User: The target is a response regulatory domain-containing protein from Alphaproteobacteria: MPDGQHRSVFLVEDEVMIRMMVSDMLEELGYSVAAEAGDIDEAVRLVQCTEFDIAILDVNVNGKVISPVAEAVQMRNRPFVFATGYGVQGLPEKFRDRPTLQKPFQMETLARMIETTLKGVAA

The starting nanobody, numbered sequentially along its chain, is: EVQLLESGGGEVQPGGSLRLSCAASGFTLSTYATSWYRQAPGKQREWVSTISLRGSTEYAESVKGRFTISRDNAKNTLYLQMSSLRAEDTAVYYCARFDFDKIAALNPDDNYVWGQGTLVTVKP

Co-folded model of the target and the binder:
């Protein structure tokens, strides 16, 4: 399969306005949005049945921690990054070493984080 | 001063149509995600529809296929075209600006600028 042709993103974010804004950024950057979820249960289900290259996971979804989703993505051997409004303090302890986007973020910051994470090499 | 002013509400028969307008002043509408929310008597405010900076649209399941959000950047105005109206659509409709730059604030409600609302009544 050709590498780098089209990369797809699974996005988990409960706030519809934020989810739409991030989806717009992703599409402007040339990524497709394979699926979106606004709650934990939907996200866990979609992880099992959706093909994607990278996940962007809000740390807190409707007041619940993202851990079950992050664990499911990890079990699929897919890279992921967190998005947070609370800095690293909101991250699950198990995943404190994962790349984290601090909201609000610029499109350039999003692009660099995704590219670095997809390259997935020394990091 | 940043302001949102809704208009276009009124009484309508079931199955009818209305077009709501939200005039924005003090900012450029197309640089923010903007939304319609509604609040029926005795109920919590609920999301209706959002248009993103790039023009992508999303709708609550209860209004899909009946409502259309749009904007006119030259008039700096957000619209909600409502059709096939039902009694359960009776509510005060609010437009709202979402401020992504404020999302680090501790209270999510502080991330919005709200209009004053316009009443839509669909006769039973």

Advisor: All structures and binding effects here are computed predictions, not experimental measurements.

User: What does Arg54Gly/Asp101Asn do to the nanobody?

Advisor: In CDR2, Arg54 lies against target Asp24, makes a backbone hydrogen bond to it, and forms a salt bridge with target Glu28. In CDR3, Asp101 grazes target Pro104. Predicted binding is weaker, so the starting design remains the incumbent. The mutant has no reliable pose; losing arginine's charge beside an acidic patch may contribute.

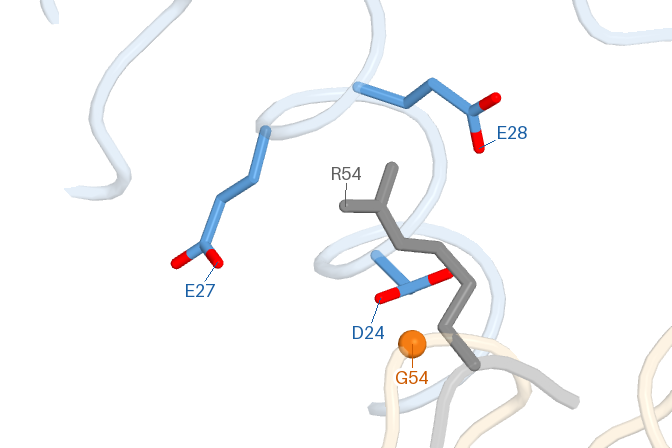
Arg54Gly, with the old side chain gray, the new residue orange, and target Asp24, Glu27 and Glu28 blue. Only one of the repeated predictions is pictured each time, with dashes for its possible hydrogen bonds; the description keeps to bonds found in a majority of the models.

User: And Arg54Tyr/Phe100Met?

Advisor: This replaces the same arginine along with CDR3's Phe100, which rests on target Met21, Met25, Pro104 and Phe105. The calculation disfavors the pair and cannot place it confidently. Either the lost salt bridge or the lost aromatic packing could be responsible.

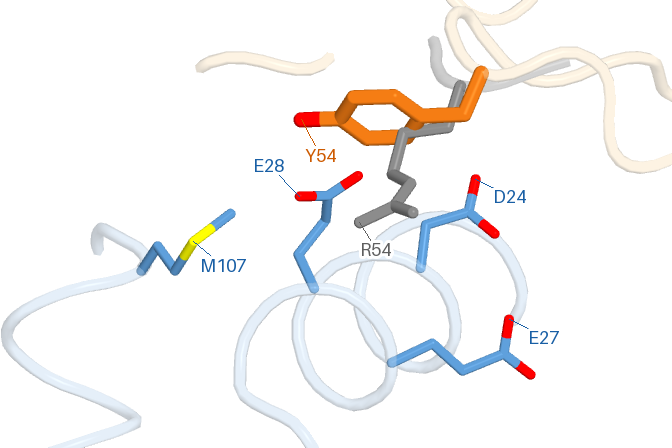
Arg54Tyr with target Asp24, Glu27 and Glu28.

User: What about Leu53Lys/Phe100Arg?

Advisor: Leu53 in CDR2 touches target Met21, part of the patch under Phe100. By the model, this mutant is less likely to bind. Its contacts are uncertain, but burying charge against methionines would plausibly be costly.

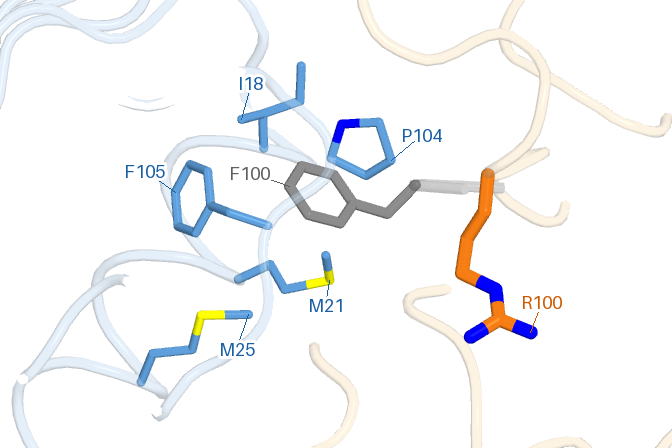
Phe100Arg overlaid on the incumbent's pose, near target Met21, Met25, Pro104 and Phe105.

User: How does Thr50Ile fare?

Advisor: Thr50 in CDR2 sits against target Met17 and Met20. Predicted binding weakens with this mutation alone. No dependable pose emerges, though the site may need threonine's smaller size or its hydroxyl.

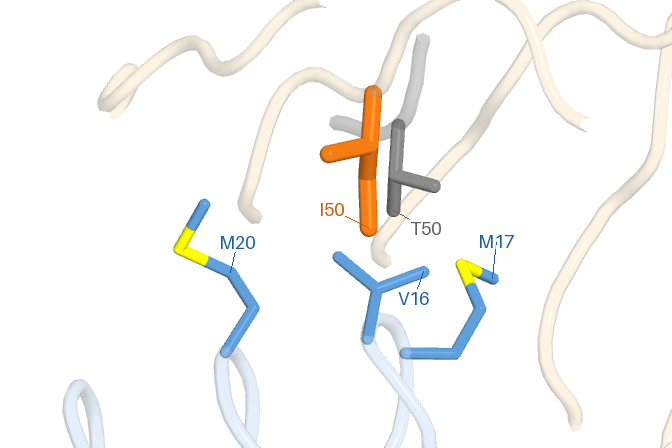
Thr50Ile beside target Val16, Met17 and Met20.

User: And Ile103Trp?

Advisor: CDR3's Ile103 nestles against target Ile18, Lys103 and Pro104. The mutant is disfavored by the calculation. Its placement is unresolved; perhaps the indole is too bulky for this junction of helix and loop.

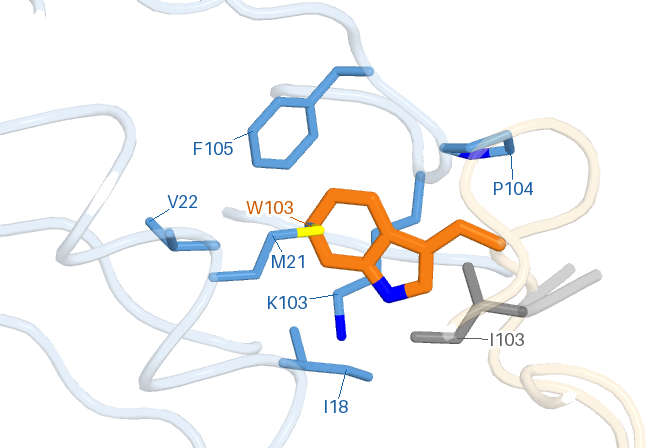
Ile103Trp among target Ile18, Lys103 and Pro104.

User: What happens with Ser56His/Asp101Trp?

Advisor: Ser56 in CDR2 only brushes target Met20, as Asp101 does target Pro104. Predicted binding is stronger, and this mutant becomes the incumbent. His56 hydrogen-bonds to target Asp24, while Trp101 spreads across target Pro104, Phe105 and Gln106. Both turn marginal contacts into substantial ones, so either could supply the gain.

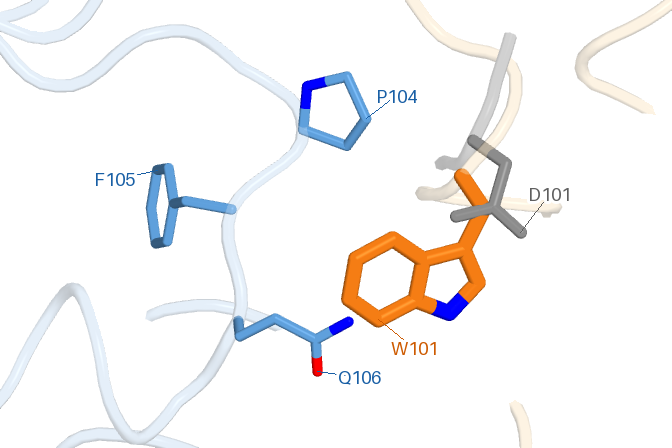
Asp101Trp with target Pro104, Phe105 and Gln106.

User: What does Leu53Arg do on that background?

Advisor: Here Leu53 makes a backbone hydrogen bond to target Asp24. The model rates the mutant less likely to bind, so leucine stays. Arg53 keeps that bond and pairs with target Glu28, but binder Arg54 loses its own bridge to Glu28, and binder Ile103 leaves target Lys103. The new salt bridge seems merely to replace an existing one.

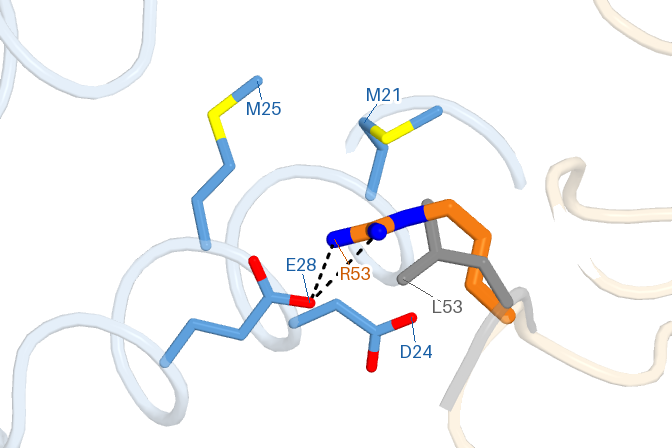
Leu53Arg near target Met21, Asp24 and Glu28.

User: And His56Tyr/Glu58Val?

Advisor: His56 bonds to target Asp24, while Glu58, also in CDR2, leans on target Met20 near the like-charged target Glu36. Predicted binding is far weaker, with no trustworthy pose. Any relief of repulsion may be outweighed by losing histidine's hydrogen bond or glutamate's packing.

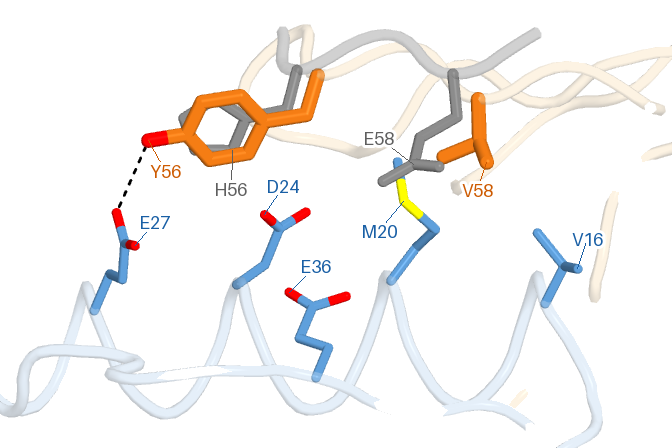
His56Tyr/Glu58Val with target Met20, Asp24, Glu27 and Glu36.

User: How about Phe100Tyr?

Advisor: Phe100 still contacts target Met21, Met25, Pro104 and Phe105. The calculation favors tyrosine, which joins the incumbent. The ring stays on the methionines and proline, and a new hydrogen bond to the backbone of target Phe105 probably explains the benefit. Elsewhere, binder Phe98 gains contact with target Met21, binder Ile103 with target Pro104, and His56 trades its Asp24 bond for packing against target Glu27.

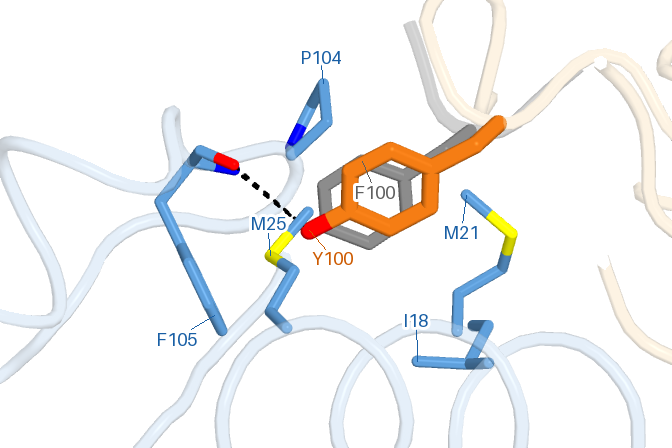
Phe100Tyr among target Met21, Met25, Pro104 and Phe105.

User: What about Arg54Gly/Phe98Lys?

Advisor: Arg54 now bridges to target Glu27 and Glu28 while holding Asp24, and CDR3's Phe98 covers target Met17, Ile18 and Met21. This mutant is far less likely to bind, by the model, and finds no convincing position. Removing salt bridges and putting charge on a nonpolar surface could both hurt.

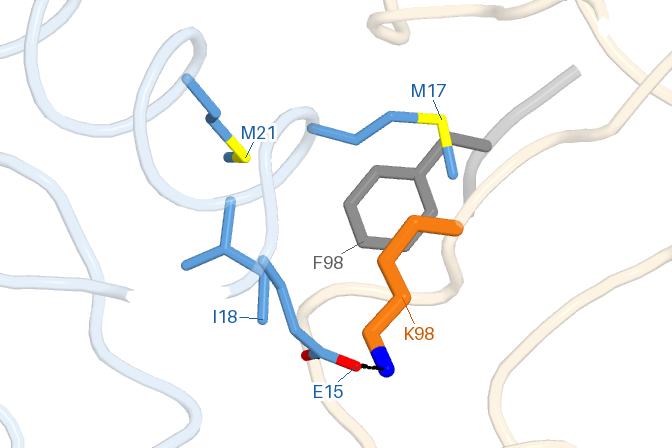
Phe98Lys beside target Met17, Ile18 and Met21.

User: And Ala33Tyr/Ala105Asp?

Advisor: Ala33 in CDR1 scarcely reaches target Met21, and Ala105 in CDR3 skims target Tyr86. The pair is disfavored by the calculation. Tyr33 meets target Met20 and Met21 and hydrogen-bonds to Asp24, as His56 again does, while Asp105 has no lasting partner. However, binder Ser52 loses target Met20, and Leu53 loses target Met21 and Asp24. Tyrosine may be crowding CDR2, though the aspartate could also matter.

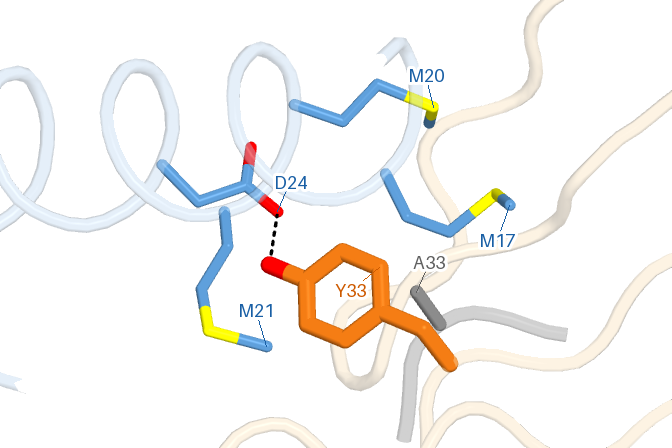
Ala33Tyr with target Met20, Met21 and Asp24.

User: What does Phe98Tyr/Trp101Asp do?

Advisor: Phe98 lies on the target helix at Met17, Ile18 and Met21, and Trp101 on the target loop from Pro104 to Gln106. Predicted binding is much weaker, leaving the incumbent in place. Without a reliable pose, the likely causes are lost tryptophan packing, a hydroxyl in greasy surroundings, or both.

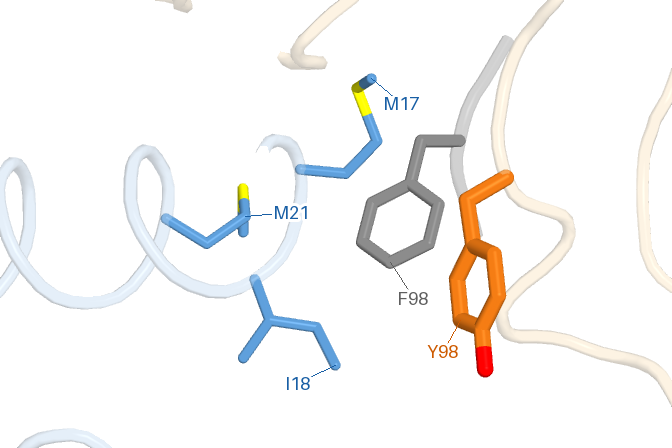
Phe98Tyr superimposed on the incumbent's pose, with target Met17, Ile18 and Met21.

User: And Thr50Trp/His56Leu?

Advisor: Thr50 touches target Met17 and Met20, and His56 now both contacts and hydrogen-bonds to target Glu27. The calculation strongly disfavors this mutant and gives no clear placement. Tryptophan may overfill the site, consistent with Thr50Ile, and leucine's side chain cannot hydrogen-bond.

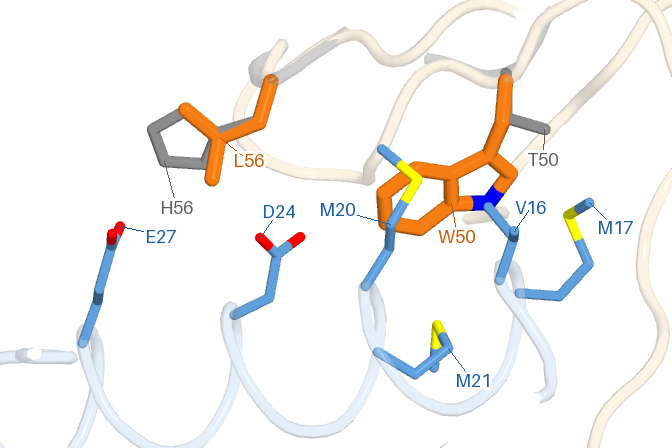
Thr50Trp/His56Leu overlaid on the incumbent's pose, near target Met17, Met20 and Glu27.

User: How does Ala33Leu/Leu53Arg fare?

Advisor: Ala33 grazes target Met21; Leu53 rests on that methionine and makes a backbone hydrogen bond to target Asp24. By the model, the mutant is more likely to bind, making it the incumbent. Leu33 reaches target Met17, Met20 and Met21. Arg53 keeps the old contacts, lies along Asp24, and forms salt bridges with target Asp24 and Glu28. Binder Arg54 now touches Glu28 without bridging to it, while Ser52 loses target Met20 and Phe98 loses target Ile18.

Since Leu53Arg alone is disfavored on an earlier background, the difference may come from Leu33's packing or from a better-seated arginine; neither is isolated here.

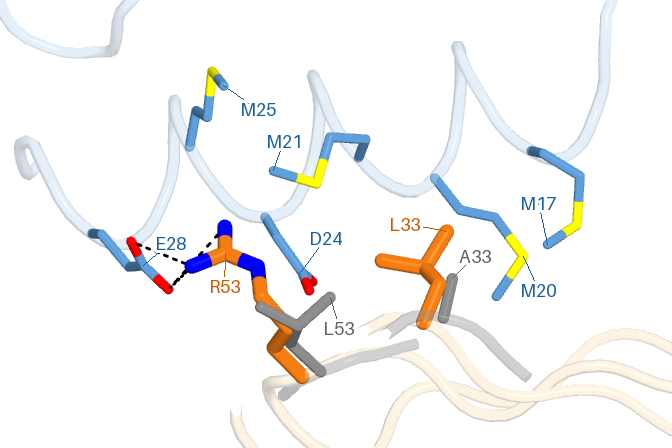
Ala33Leu/Leu53Arg with target Met17, Met20, Met21, Asp24 and Glu28.

User: What about Ser52Tyr/Ile103Trp?

Advisor: Ser52 in CDR2 hydrogen-bonds to target Asp24, and Ile103 contacts target Ile18, Lys103 and Pro104. Predicted binding becomes far weaker, and the pose is uncertain. Both rings may be too large, in keeping with the result for Ile103Trp alone.

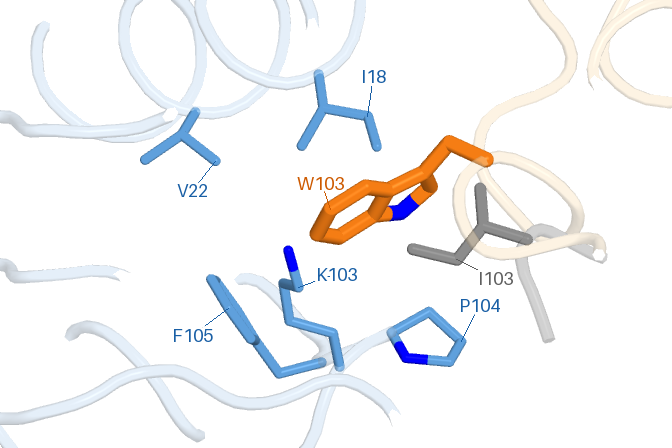
Ile103Trp beside target Ile18, Val22, Lys103 and Pro104.

User: Which design ranks highest overall?

Advisor: The incumbent carrying Ala33Leu/Leu53Arg/Ser56His/Phe100Tyr/Asp101Trp, whose predicted binding is far stronger than the starting design's: EVQLLESGGGEVQPGGSLRLSCAASGFTLSTYLTSWYRQAPGKQREWVSTISRRGHTEYAESVKGRFTISRDNAKNTLYLQMSSLRAEDTAVYYCARFDYWKIAALNPDDNYVWGQGTLVTVKP

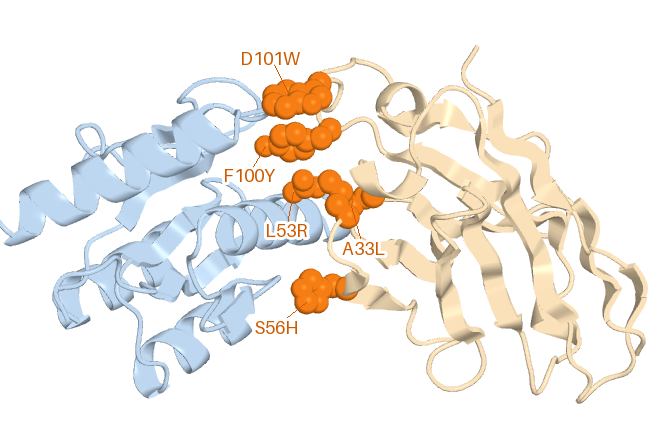
The whole final complex, with the target pale blue, the binder pale orange, and side chains differing from the start as orange spheres.

User: What does this target want from a binder?

Advisor: The predictions favor nonpolar cover for the target's methionine-rich helical face, from Val16 to Met21. The binder supplies it with leucine at 33, phenylalanine at 98, a compact threonine at 50 and framework Trp47, with Glu58 also touching Met20.

At the target's acidic Asp24, Glu27 and Glu28, they favor positive charge and hydrogen bonding from CDR2: Ser52, Arg54, His56 and, when accompanied by Leu33, Arg53. Along the target loop from Lys103 to Gln106, they favor a tyrosine at 100 that bonds to the backbone, a broad aromatic at 101 and isoleucine at 103.

They argue against extra bulk at binder positions 50 and 103. Less certainly, because the evidence comes from paired mutations, they also argue against large rings at 33 or 52, charge at 98 or 100, and removing Arg54.